The target is peptidyl-tRNA hydrolase.

Target sequence: MAAVVEPLTMFIVVRKDLAKNLQWSTGSVMTQACHAATAILHITREDENTKEYLSDLDNMRKVVLETKNEGSLEKLATILTEHQVPYKKWIEQPENIPAALATAPLRSRSPEVLEAFKKCCSLYR

Starting nanobody, numbered sequentially along its chain: QLQLVESGGGLVQAGGSMRLSCAASRNISLLLIGWHRQAPGKQRELVAKILGDKTDYADSVKGRFTISRDNTKNTVYLQMNSLKVEDTAVYYCAASNEYGSRVYWGQGTQVTVSS

Computed backbone of the complex, before any changes:
Amino acid sequence: MAAVVEPLTMFIVVRKDLAKNLQWSTGSVMTQACHAATAILHITREDENTKEYLSDLDNMRKVVLETKNEGSLEKLATILTEHQVPYKKWIEQPENIPAALATAPLRSRSPEVLEAFKKCCSLYR
Amino acid sequence: QLQLVESGGGLVQAGGSMRLSCAASRNISLLLIGWHRQAPGKQRELVAKILGDKTDYADSVKGRFTISRDNTKNTVYLQMNSLKVEDTAVYYCAASNEYGSRVYWGQGTQVTVSS
Repeated sequence: MAAVVEPLTMFIVVRKDLAKNLQWSTGSVMTQACHAATAILHITREDENTKEYLSDLDNMRKVVLETKNEGSLEKLATILTEHQVPYKKWIEQPENIPAALATAPLRSRSPEVLEAFKKCCSLYR
Repeated sequence: QLQLVESGGGLVQAGGSMRLSCAASRNISLLLIGWHRQAPGKQRELVAKILGDKTDYADSVKGRFTISRDNTKNTVYLQMNSLKVEDTAVYYCAASNEYGSRVYWGQGTQVTVSS
């Protein structure tokens, strides 16, 4: 058994302060996650991981996390960029607000990337 | 479509040196270039990266590996010295922009370090 084959997972991170401080509706907040997820799937549509992920539409695993504010979202994005983890940070218009990010489907996260997620995020509640 | 081709891998005895090359199909001077490796049964890991003149290395290779770039040849190199059996892996070159949305990968080159 090849124990290294794990389910491909998209990690989505949404700013909690959109609802709490900016008073965005639940629908508006949910839409940010959808924007980021849709965009990164299109951007990476020729990548092997994304092709495999989309080949089984009934099992497109996602984990939705929250982050405190723009600063923590940007800290995570910087580390993803530095480790060449493909992601899309969604900037909502017309407000020009960085609202969410989504990774491409990933088989695993390196220890450094996992630590960044643990420091910047928690499960969305 | 950016294409990356790695070369320079092979068999080398422990303590030896090897230089990997990553040739790009077009200008990569503004891109983040990383060398990643994947040993059997392990996760792929970033071992070295370069953006502009800034370089960084994983602790496991620091002082032994050097990443460099020749922009006139659209080529990035990984000089690997004092090789250990633990360095045995497939080495991959990856390129991405500062925003990280798209990452381009080469097909990889095998490095085998024998004792």

All structures and all changes in binding described here are computed, not measured.

## Variant 1: S96L and V103F

The starting nanobody is the first baseline, and S96L and V103F enlarge two residues in its CDR3 loop. Ser96 hydrogen-bonds to target Gln84, while Val103 rests against target Gln84 and Pro86.

In this model, the pair appears to leave the nanobody far worse at binding. No reliable bound arrangement emerges. Leucine lacks serine's hydroxyl and phenylalanine may be too bulky, so either could be responsible.

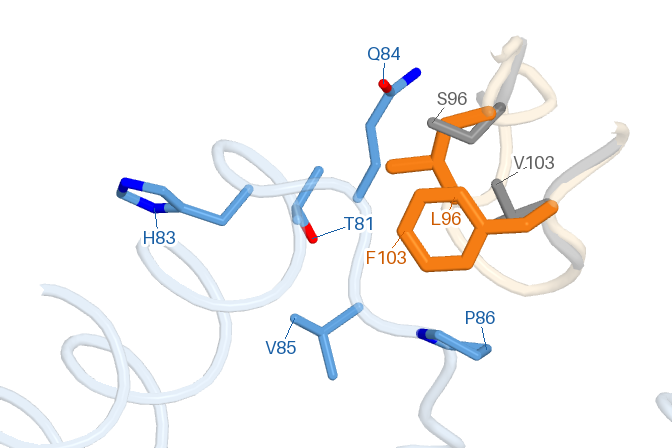
S96L and V103F are overlaid on the baseline pose near target Gln84 and Pro86, with old side chains gray, new ones orange and target residues blue. Here and below, any dashes link polar atoms that lie close in one sampled model; the description keeps to bonds found in a majority of the models.

## Variant 2: L32Q and R102Y

Here L32Q and R102Y are examined. Leu32 in CDR1 touches target Glu82 and Gln84, and its backbone hydrogen-bonds to Gln84. Arg102 in CDR3 lies against target Ile43 and bonds to its backbone, close to the like-charged target Arg45.

Predicted binding is greatly diminished, and the new contacts are uncertain. Any relief of charge repulsion may be outweighed by losing arginine's hydrogen bond or leucine's nonpolar packing.

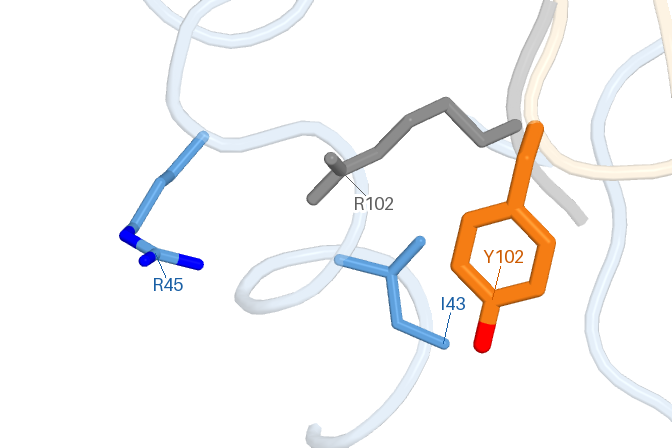
R102Y is overlaid on the baseline pose beside target Ile43 and Arg45.

## Variant 3: G100F and V103S

G100F adds a ring at Gly100 in CDR3, whose backbone pairs with that of target Tyr87. V103S shrinks the valine that meets target Gln84 and Pro86.

Relative to the baseline, these mutations make the modelled interaction much weaker. The nanobody cannot be placed with confidence. Serine probably supplies too little nonpolar surface, though its effect cannot be separated from phenylalanine's.

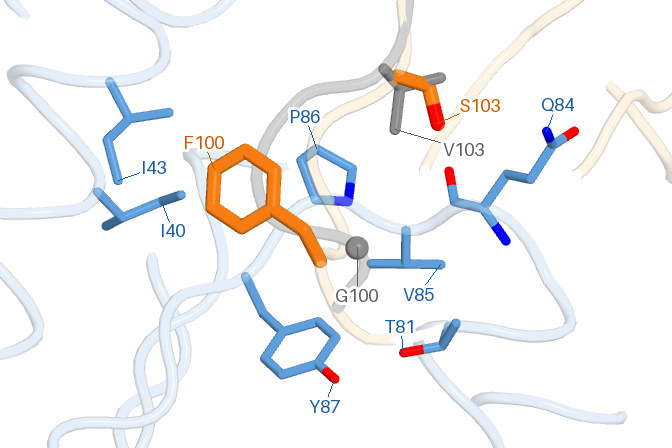
G100F and V103S are superimposed on the baseline pose with target Gln84, Pro86 and Tyr87.

## Variant 4: A94I and S101I

A94I and S101I put two isoleucines into CDR3. The backbone of Ala94 hydrogen-bonds to target Gln84, while Ser101 touches target Ile43 and bonds to the backbone of target Tyr87.

For this mutant, computed binding is sharply diminished, with no dependable pose. Branched bulk could crowd either site, and position 101 also loses its hydroxyl.

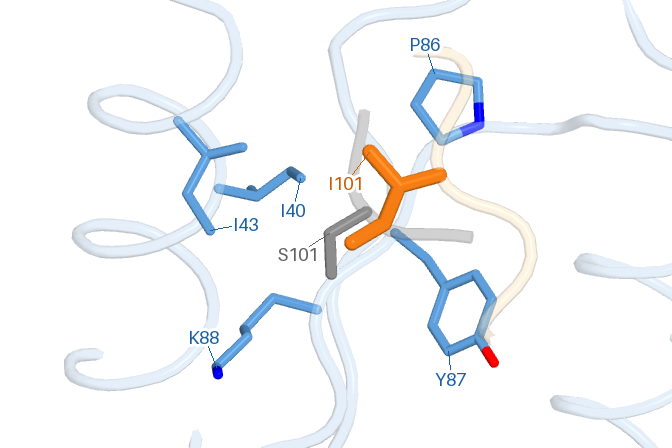
S101I is shown on the baseline pose among target Ile43, Pro86 and Tyr87.

## Variant 5: S96E

S96E changes only the CDR3 serine that hydrogen-bonds to target Gln84.

The predicted interaction loses a great deal of strength against the baseline, and its geometry is unresolved. Glutamate can accept hydrogen bonds, but it is longer, charged and normally unable to donate one. Polarity alone seems insufficient at this position.

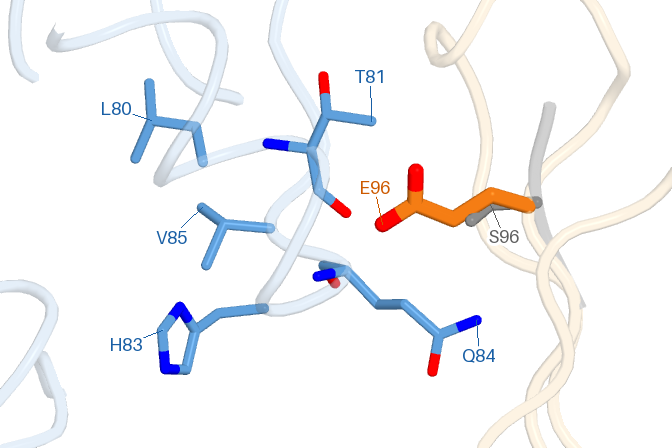
S96E is overlaid on the baseline pose near target Thr81, His83 and Gln84.

## Variant 6: Y99L and S101F

Y99L replaces a CDR3 tyrosine whose backbone hydrogen-bonds to target Tyr87. S101F replaces the serine that contacts target Ile43 and the Tyr87 backbone.

The prediction marks this variant as a worse binder. Its contacts cannot be assigned reliably. Trading the small hydroxyl side chain at 101 for a ring is a plausible cost, but Y99L may contribute too.

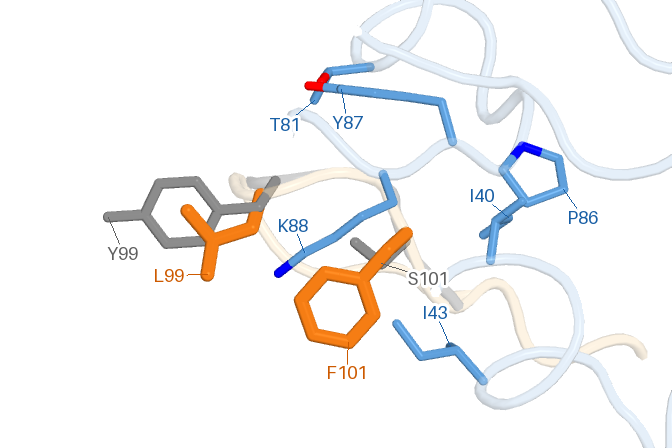
Y99L and S101F appear with target Ile43, Thr81 and Tyr87.

## Variant 7: G100V

G100V alone alters the CDR3 glycine that bonds, backbone to backbone, with target Tyr87.

In this model, the mutation appears to leave the nanobody much poorer at binding, without a trustworthy pose. Valine branches right beside the main chain and may favor a loop shape that pairs badly with Tyr87. Even a backbone contact can depend on the side chain.

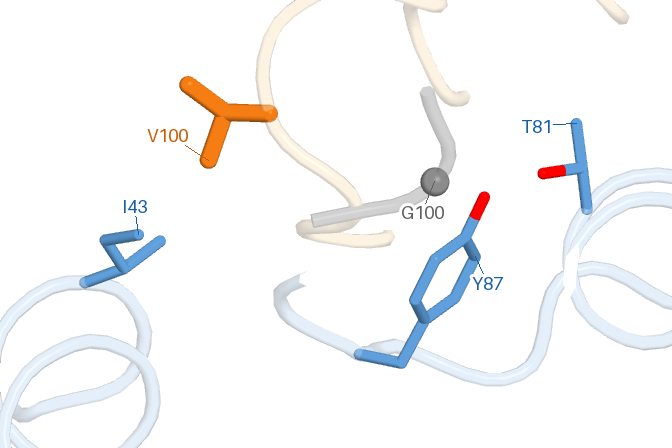
G100V is placed on the baseline pose with target Ile43, Thr81 and Tyr87.

## Variant 8: A95D

Here A95D is examined, at a CDR3 alanine that only grazes target Gln84.

Binding is predicted to be severely diminished. No convincing complex is available, and the original contact explains little. One possibility is that aspartate brings charge into a sheltered spot and disturbs the base of the loop.

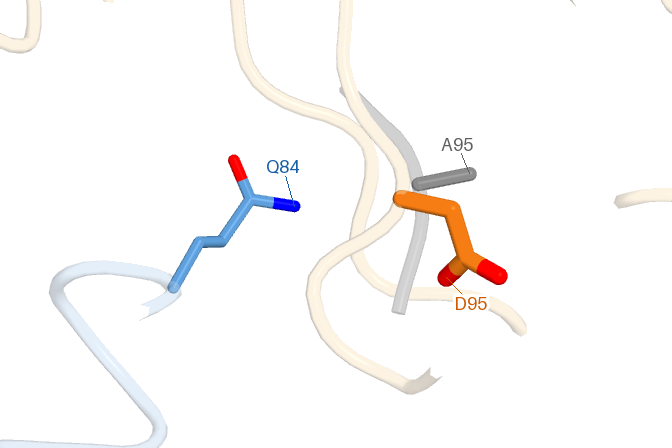
A95D is superimposed on the baseline pose beside target Gln84.

## Variant 9: G34Q and G100M

G34Q and G100M give long side chains to two nanobody glycines. Gly34 in CDR1 makes only glancing contact with target Gln84, and Gly100 pairs with target Tyr87.

Relative to the baseline, the mutations make the computed interaction far weaker. The binding geometry is uncertain. Glutamine may crowd the space near Gln84, or methionine may shift CDR3.

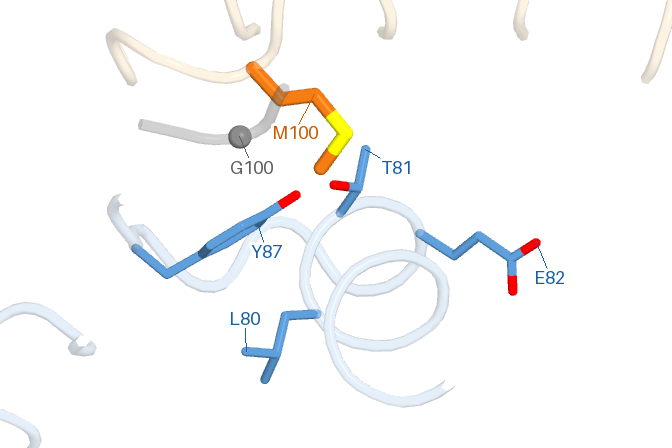
G100M is shown on the baseline pose near target Thr81, Glu82 and Tyr87.

## Variant 10: V103L

V103L modestly lengthens the CDR3 side chain that sits against target Gln84 and Pro86.

The mutant's predicted binding is diminished, and no clear pose results. Because leucine is also hydrophobic, the loss suggests that valine's compact shape matters as well as its chemistry.

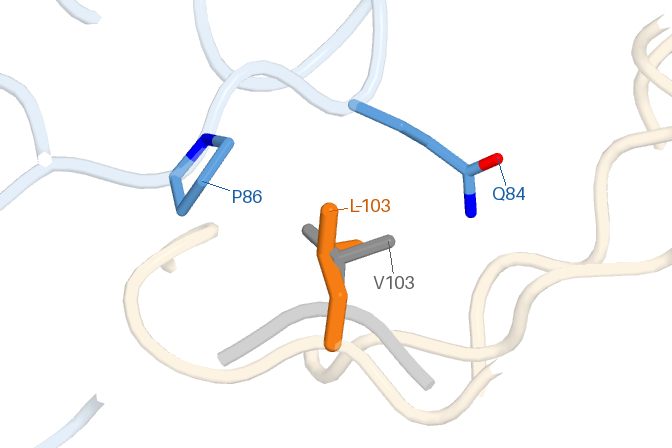
V103L appears beside target Gln84 and Pro86.

## Variant 11: Y99D and G100P

Y99D and G100P change neighboring CDR3 residues, both of which hydrogen-bond to target Tyr87 through their backbones.

The modelled interaction gains strength over the baseline, so this variant becomes the new baseline. Pro100 keeps the backbone bond and adds packing against Tyr87. Asp99 has no persistent target contact, and nanobody Ser101 loses its earlier bond to the Tyr87 backbone. Proline's ring may steady the loop while supplying nonpolar surface, although neither mutation is tested alone.

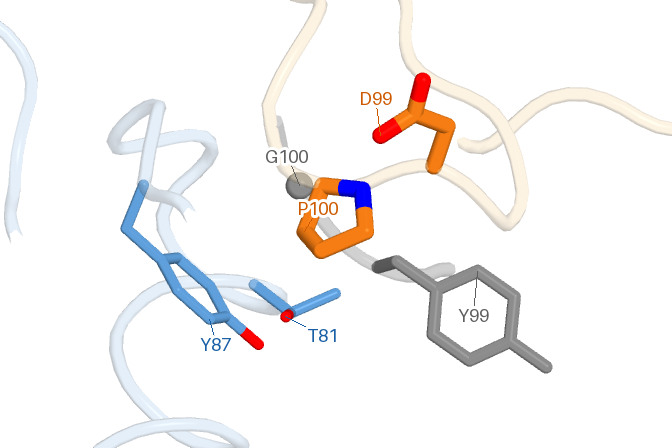
Y99D and G100P are shown with target Thr81 and Tyr87.

## Variant 12: L32V and G34A

L32V and G34A are added to the baseline carrying Y99D and G100P. In CDR1, Leu32 meets target Glu82 and Gln84 and bonds to the latter through its backbone, while Gly34 just brushes Gln84.

This variant is expected to be a far worse binder. Its placement on the target is unreliable. Valine may fall short of leucine's reach, or even an added methyl at 34 may crowd Gln84.

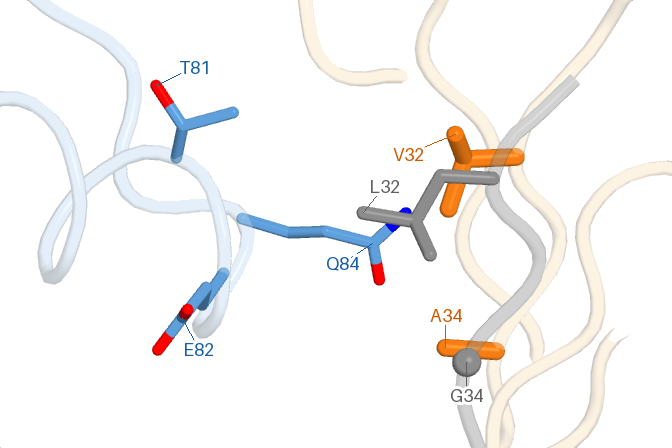
L32V and G34A appear near target Thr81, Glu82 and Gln84.

## Variant 13: V103T

V103T swaps a methyl for a hydroxyl on the CDR3 valine that contacts target Gln84 and Pro86.

In this model, the swap appears to leave the nanobody far worse at binding, with no well-defined complex. Threonine nearly matches valine in shape, so the likely problem is polarity. A hydroxyl gains little by leaving water to lie against a proline ring.

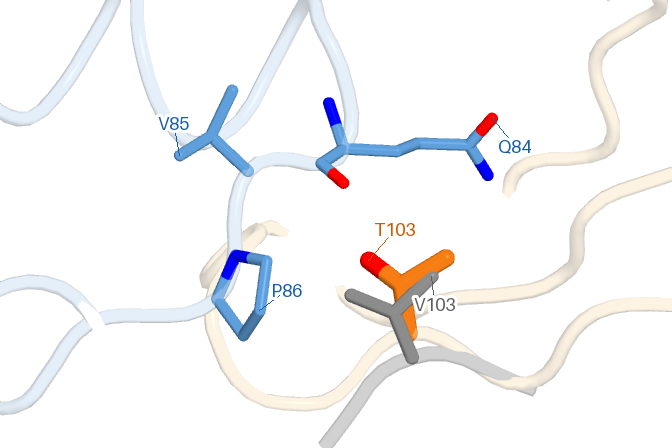
V103T is overlaid on the baseline pose with target Gln84, Val85 and Pro86.

## Variant 14: L30N

Here L30N is examined, at a CDR1 leucine with no lasting target contact.

Predicted binding is enhanced, and L30N joins Y99D and G100P in the baseline. Asn30 makes no consistent contact either, so the contacts do not explain the gain. An indirect effect on the shape of CDR1 is possible.

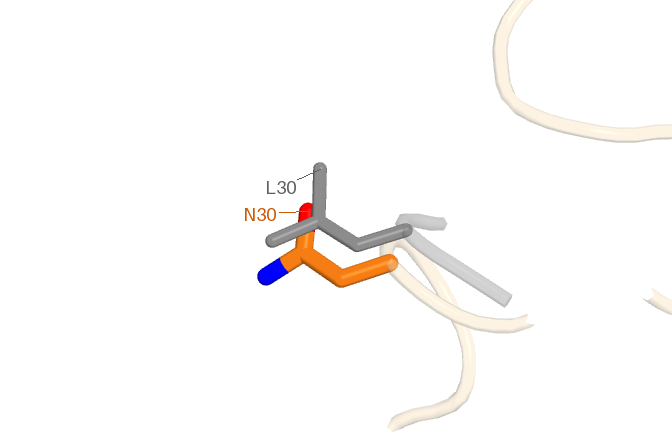
L30N is shown with no target residue close enough to draw.

## Variant 15: V103K

V103K puts a long, positively charged side chain where nanobody Val103 nestles against target Gln84 and Pro86.

Relative to the updated baseline, it makes the predicted interaction far weaker. Lysine's contacts cannot be established. It departs from valine in both size and polarity, and the earlier substitutions suggest that this site is sensitive to each.

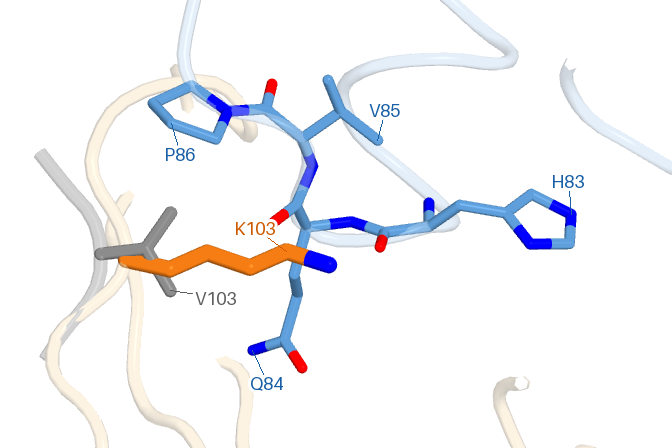
V103K is placed on the baseline pose near target His83, Gln84 and Pro86.

## Variant 16: A94M

A94M enlarges the CDR3 alanine whose backbone hydrogen-bonds to target Gln84.

In this mutant, computed binding is greatly diminished, and no credible pose emerges. Methionine has the same backbone groups, so its bulk probably disrupts their approach to Gln84. That reading also fits the variant containing A94I.

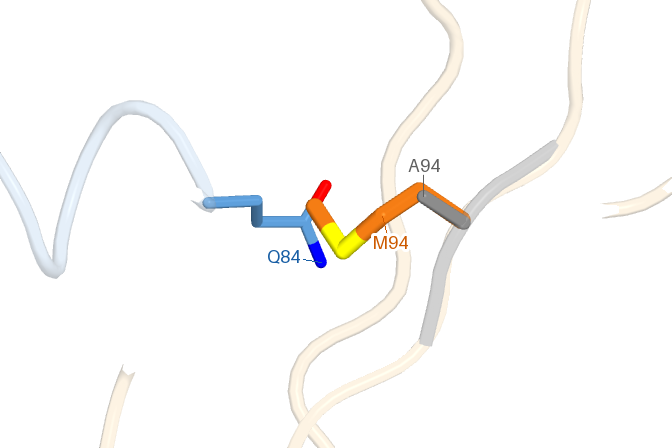
A94M is superimposed on the baseline pose next to target Gln84.

## Variant 17: L32N and P100Y

L32N and P100Y alter CDR1 and CDR3 together. In the current baseline, Leu32 lies against target Gln84 and Pro100 against target Tyr87, each also bonding to its partner through the backbone.

The modelled interaction loses much of its strength against the baseline. Both backbone bonds survive, Asn32 adds a hydrogen bond to the backbone of target Thr81, and Tyr100 touches Thr81 and Tyr87. These new contacts may fail to repay the loss of leucine's packing or proline's rigidity.

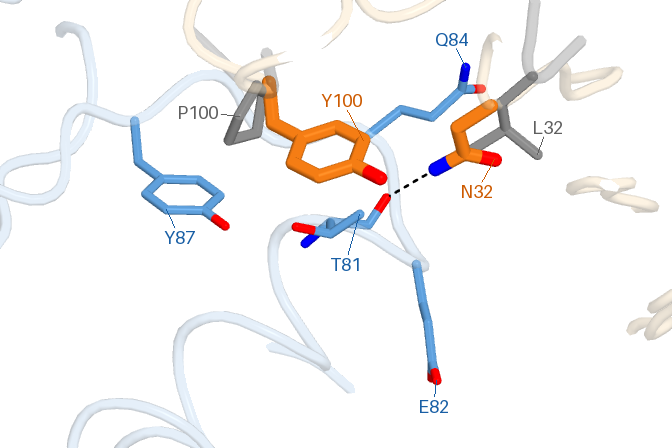
L32N and P100Y appear with target Thr81, Gln84 and Tyr87.

## What the predictions favor

The best design is variant 14, which carries L30N, Y99D and G100P. It is predicted to bind far better than the starting nanobody, with moderate confidence in the modelled interface.

Final sequence: QLQLVESGGGLVQAGGSMRLSCAASRNISNLLIGWHRQAPGKQRELVAKILGDKTDYADSVKGRFTISRDNTKNTVYLQMNSLKVEDTAVYYCAASNEDPSRVYWGQGTQVTVSS

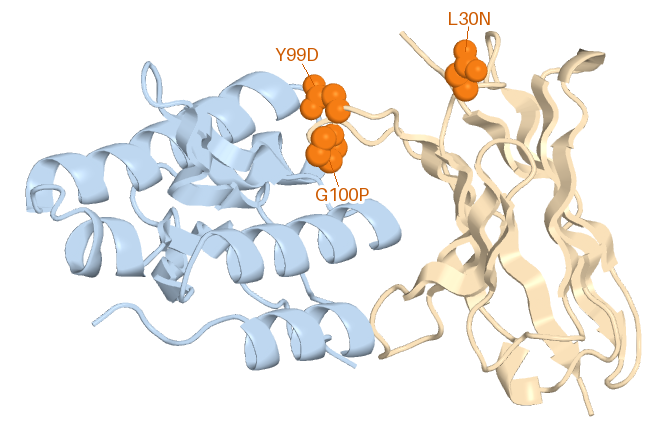
The whole final complex shows the target in pale blue and the nanobody in pale orange, with side chains that differ from the start as orange spheres.

The predictions favor a binder that surrounds the target's loop residue Gln84 with hydrogen bonds. These come from nanobody His36 and Ser96 and from the backbones of Leu32 and Ala94. The preferred side chains nearby are leucine at 32, small alanines at 94 and 95, a short hydroxyl at 96, and a compact, nonpolar valine at 103 against target Gln84 and Pro86.

At the target's strand residue Tyr87, they favor backbone pairing through nanobody Pro100 and Ser101, with the serine also touching target Ile43. Proline is favored in combination with Asp99, and asparagine is preferred to leucine at 30, although neither Asp99 nor Asn30 holds a steady target contact. In the framework, Gln43 meets target Ser108 and Arg109, Leu46 meets target His83, and Glu45 lies near the like-charged target Glu112. These framework positions and His36 remain untested.

The predictions argue against adding bulk or charge around Gln84, placing valine at 100, and making position 103 larger or more polar. Replacements of nanobody Leu32, Gly34, Ser101 and Arg102 also fare poorly, but they appear only in paired mutations, so their individual costs are unknown.